The starting design is a 79-residue helical minibinder that rests its first two helices against a helical, lysine-rich face of its target, the large ribosomal subunit protein bL12 C-terminal domain-containing protein from Pentapetalae.

Target: MGLKTAGPGSISSGPVQSAAQGGEVAVSKAEKTAFDVKLEKFDAGAKIKIIKEVRSFTELGLKEAKDLVEKAPCVVKNGVTKEEGEGIIEKLKHLGATVVLE

Starting design: SSIVDEIADKLLDVTENPAYLDVIEDIVDVVKEVLKSGPKNPKEIIKRRAKDIFRKHGVKDEQFKKNVDEIIDEVFDNN

The binder's Leu12, Leu21 and Val28 pack against a patch that includes the target's Ile48, Ile51 and Leu62. Around them, the binder's Asp5, Asp9, Asp13, Glu16, Asp22 and Glu25 form salt bridges with the target's lysines and Arg55. All structures and effects on binding here are a model's estimates, not measurements. Each variant is compared with the reference, the best design up to that point.

What happens when N17V and E25G are made together?

Prediction: A large loss. In the reference, loop residue Asn17 grazes the target's Ile48, while Glu25 in helix 2 packs against target Lys63 and pairs with Lys63 and Lys66. The variant has no reliable pose. Glycine removes a side chain and may loosen the helix, but neither edit can be blamed alone.

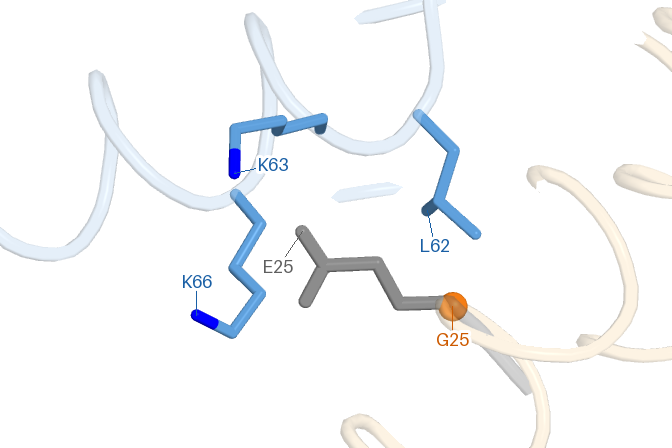
E25G overlaid on the earlier pose near Leu62, Lys63 and Lys66, with the old side chain gray, the new orange and target residues blue. Dashes in these pictures mark polar contacts in a single prediction; the text goes by what most predictions agree on, which may be fewer bonds.

What does D13E do in helix 1?

Prediction: It underperforms in silico. Asp13 packs and forms a salt bridge with the target's Lys52; with glutamate, the model finds no dependable placement. The charge is unchanged, so the extra length may be the difficulty.

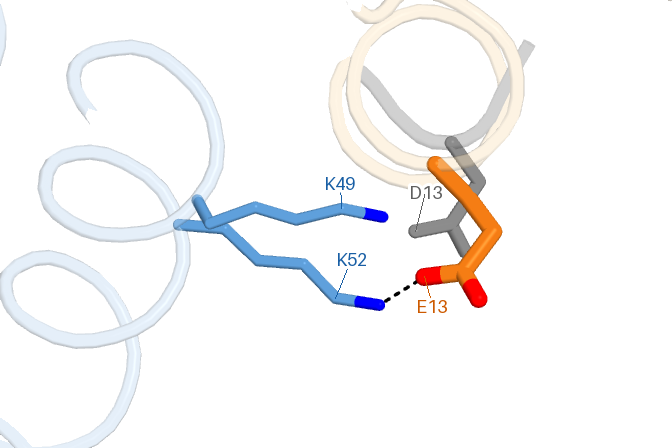
D13E beside target Lys49 and Lys52.

How does E25V fare?

Prediction: A large gain, making this the reference. Val25 gives up the salt bridges to target Lys63 and Lys66, keeps the packing on Lys63 and adds Leu62. A compact nonpolar group beside that leucine is apparently worth more than the charge pairing.

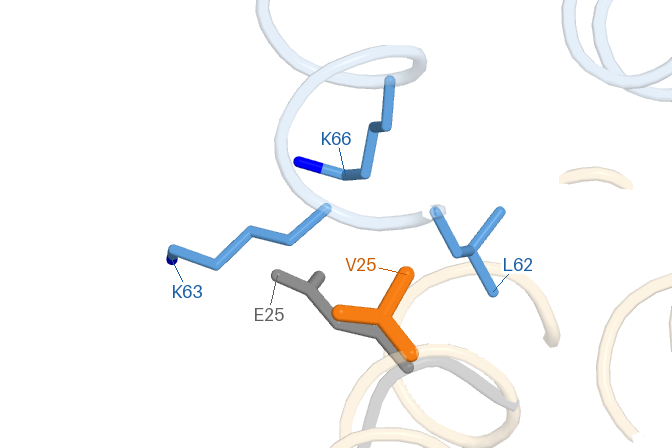
E25V with target Leu62, Lys63 and Lys66.

What about L21H, in helix 2?

Prediction: It underperforms badly in silico. Leu21 lies against the target's Ile51, Lys47 and Lys66, and histidine leaves the pose uncertain. Lysines have long hydrocarbon stems, which probably suit leucine better than a flat, polar ring.

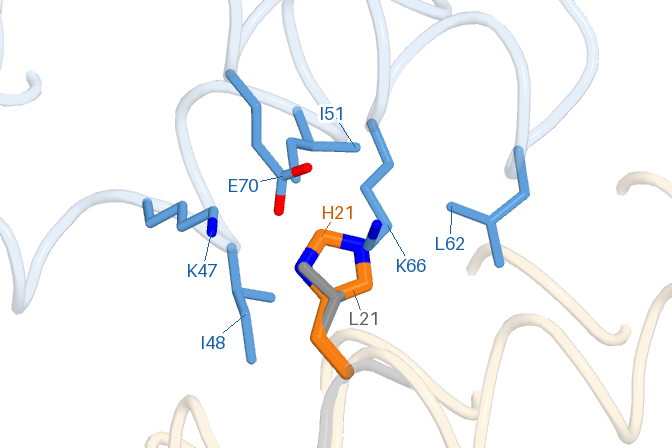
L21H overlaid on the earlier pose among target Lys47, Ile48, Ile51 and Lys66.

And L21Q at the same position?

Prediction: Another large loss. Leucine's packing again gives way to an unresolved pose. Glutamine is flexible and similar in size, which suggests that its polar amide is what this site rejects.

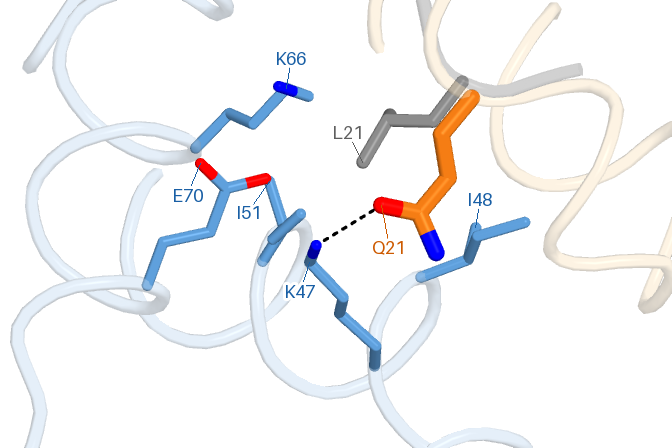
L21Q near target Lys47, Ile48, Ile51 and Lys66.

What follows from pairing K40L, in a loop, with K65R, in helix 4?

Prediction: A gain, and both edits enter the reference. Neither position touches the target consistently, before or after. Elsewhere, Asp13 recovers its packing against target Lys52. Any benefit seems indirect and cannot be assigned to either edit.

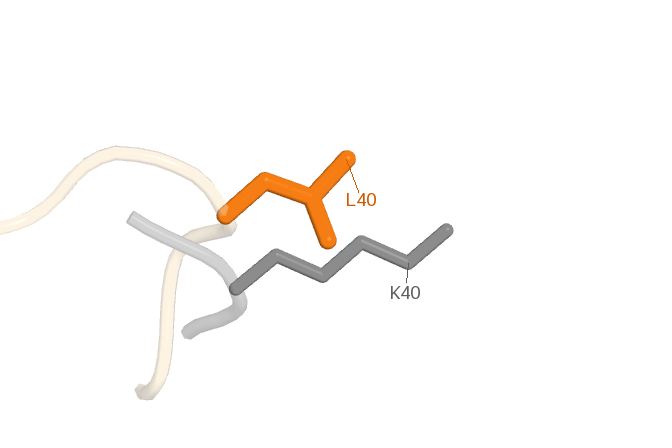
K40L, with no target residue close enough to draw.

Where does V25I lead?

Prediction: To a large loss. Ile25 keeps valine's contacts with target Leu62 and Lys63 and also reaches Lys66. Yet the binder's Ala8, Asp13 and Leu21 lose their packing on Leu62, Lys52 and Ile48, respectively. The added carbon may push the binder out of its close fit.

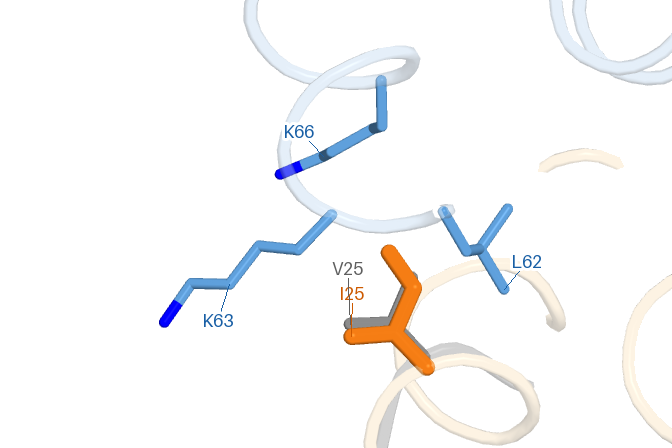
V25I against target Leu62, Lys63 and Lys66.

How do A8G and L21V perform together?

Prediction: They underperform by a wide margin in silico. Ala8 in helix 1 packs on target Leu62, whereas Gly8 only brushes Leu62 and Arg55. Val21 retains Ile48, Ile51 and Lys66 but loses Lys47. The binder's Asp13 and Glu16 also stop packing on their lysines, and its Asp22 comes near the like-charged target Glu70. Both edits shrink side chains and plausibly weaken the fit, though their shares are unknown.

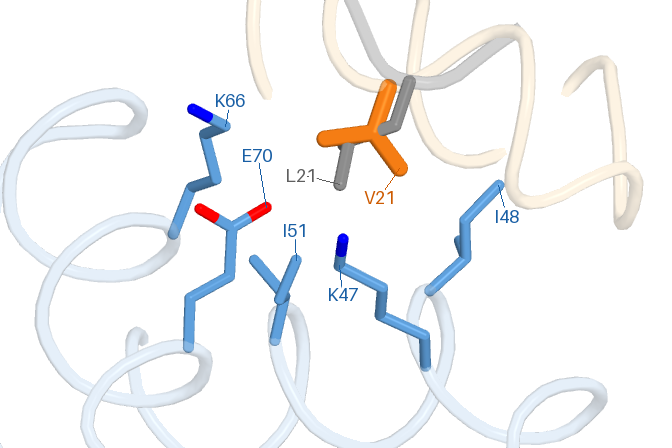
L21V among target Lys47, Ile48, Ile51 and Lys66.

What does P18M bring to helix 2?

Prediction: A large loss. Pro18 only skims the target's Ala44 and Ile48, while methionine packs on Lys47 and Ile48, so the contacts do not explain the result. Proline's rigidity may help set the start of the helix.

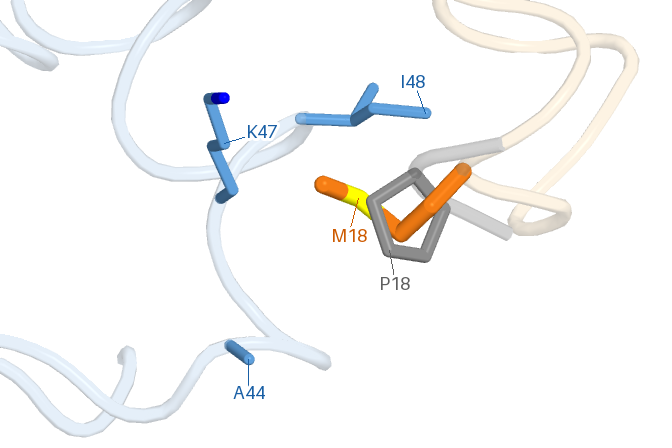
P18M near target Ala44, Lys47 and Ile48.

What is the effect of N41G, in a loop?

Prediction: It outperforms the reference in silico and replaces it. Neither residue has a lasting contact with the target. Glycine can adopt backbone angles that strain other residues, so it may ease the loop.

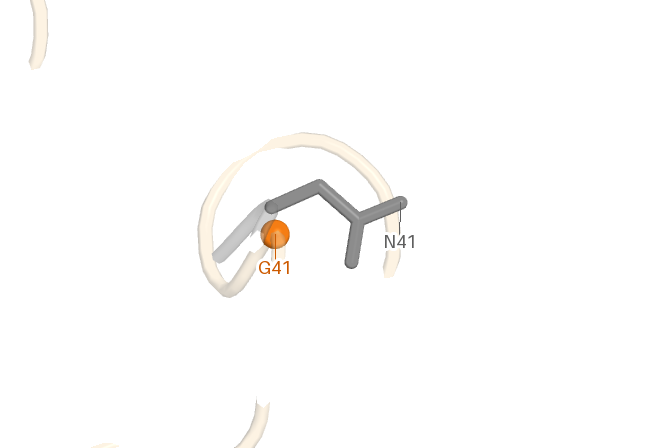
N41G, with no target residue within drawing range.

What comes of K32G in helix 2?

Prediction: Essentially no change, so Lys32 stays. Neither lysine nor glycine engages the target steadily here, and glycine's usual cost to a helix does not show.

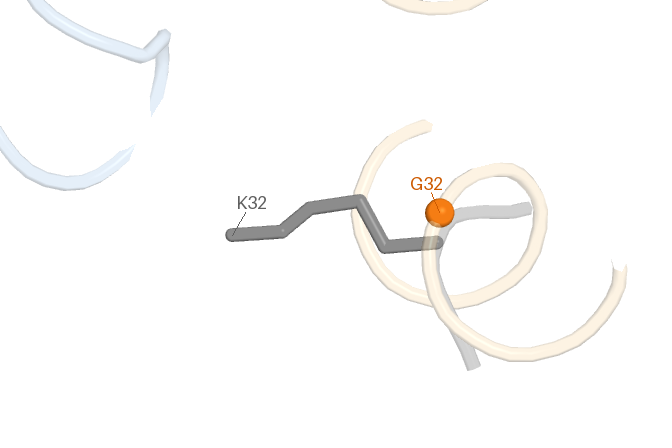
K32G, with no target residue nearby to draw.

How does D29Q compare?

Prediction: About level, and the edit is not kept. Aspartate and glutamine at this helix 2 position both just graze target Lys63, so the charge seems to contribute little.

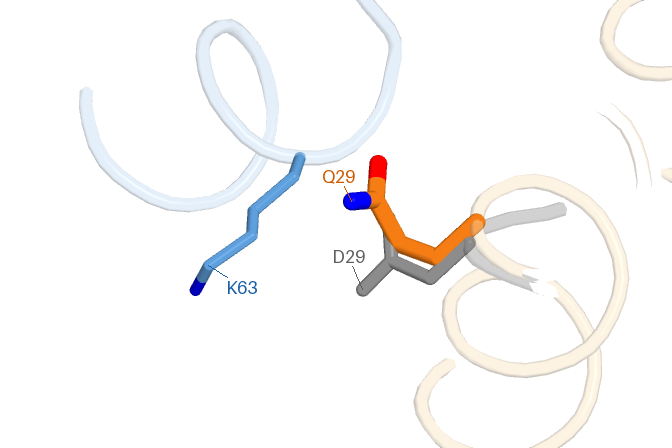
D29Q beside target Lys63.

What about K36R, farther along helix 2?

Prediction: No appreciable difference, and Lys36 remains. One positive side chain replaces another, and neither makes regular contact with the target.

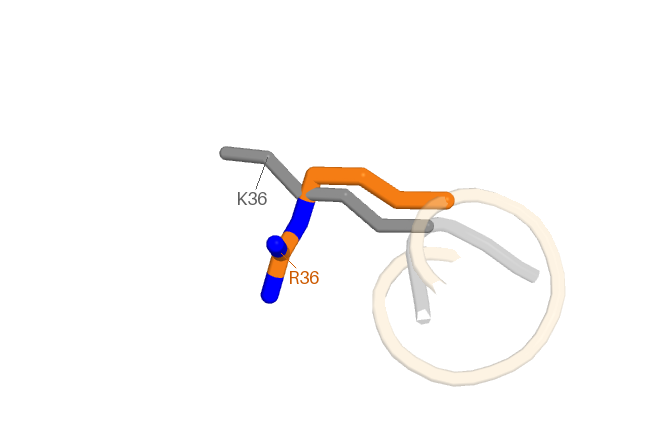
K36R, with no target residue near enough to show.

What happens with D22S?

Prediction: A near tie, leaving the reference as it is. Asp22 in helix 2 forms a salt bridge with target Lys66, while serine holds no stable contact. That pairing appears dispensable, perhaps because water competes for the charges.

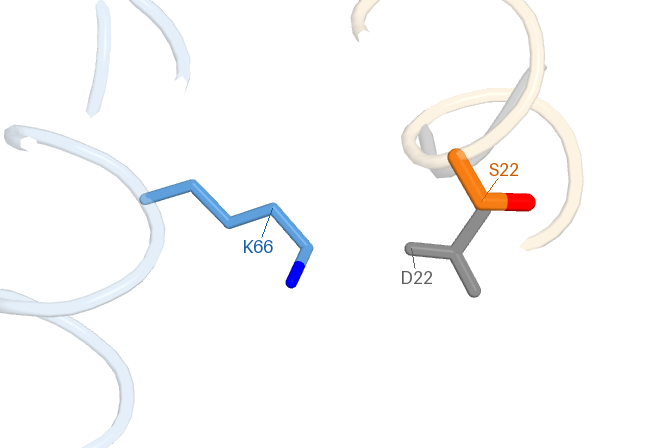
D22S next to target Lys66.

How does L21R turn out?

Prediction: A large loss. Leu21 nestles among target Lys47, Ile48, Ile51 and Lys66, but with arginine no pose is trustworthy. A bulky positive group probably fits poorly between lysines and, like histidine and glutamine, brings polarity to a greasy site.

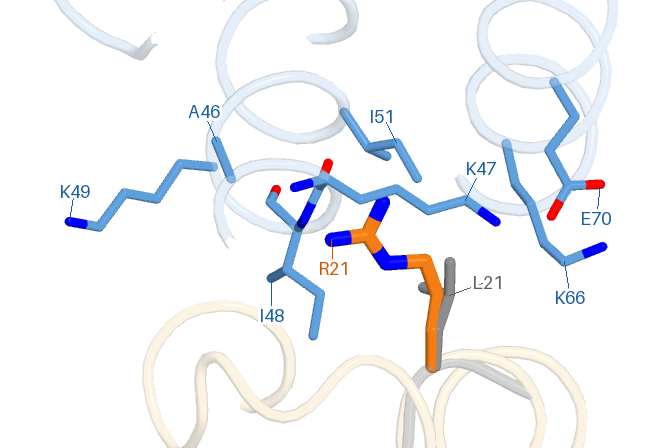
L21R overlaid on the earlier pose among target Lys47, Ile48, Ile51, Lys66 and Glu70.

What does E16L do in the loop after helix 1?

Prediction: It underperforms in silico. Glu16 both packs and forms a salt bridge with target Lys49, and leucine preserves only the packing. Here the charge seems to matter.

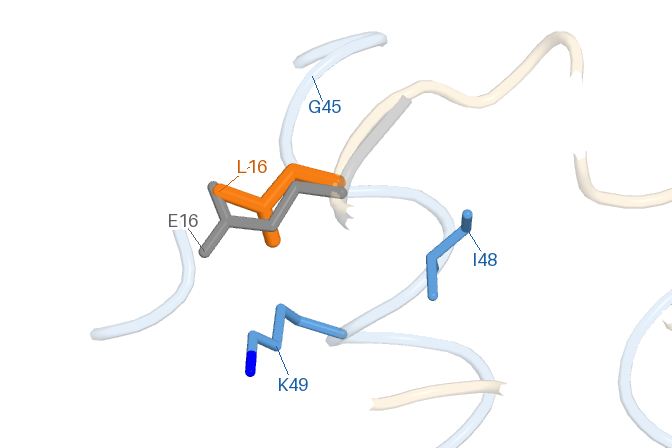
E16L near target Gly45, Ile48 and Lys49.

The best design overall carries E25V, K40L, N41G and K65R. It far outperforms the start in silico, with a confidently modelled interface.

Final design: SSIVDEIADKLLDVTENPAYLDVIVDIVDVVKEVLKSGPLGPKEIIKRRAKDIFRKHGVKDEQFRKNVDEIIDEVFDNN

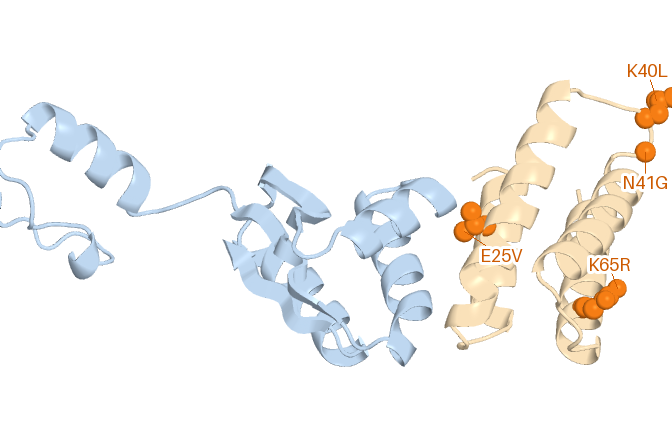
The final complex, with the target pale blue, the binder pale orange and side chains that differ from the start as orange spheres.

What, then, does this target want from a binder? The predictions favor closely fitted nonpolar side chains over its Ile48, Ile51 and Leu62 and the neighboring lysine stems. On the binder, Leu21 and Val25 are central: position 21 prefers leucine to polar or positive residues, and position 25 prefers valine to either glutamate or the larger isoleucine. Ala8, Leu12 and Val28 complete the packing on target Leu62, though none was tested alone.

Around that patch, the predictions favor selected acids: the binder's short Asp13 for target Lys52, and its Glu16 for Lys49. Binder Asp5 and Asp9 pair with target Arg55 but remain untested, while the charges of Asp22 and Asp29 look optional. Away from the interface, the model prefers Gly41 and the combination of Leu40 and Arg65. It counsels against trading Pro18 for methionine, shrinking positions 8 and 21 together, or adding bulk merely to touch more of the target.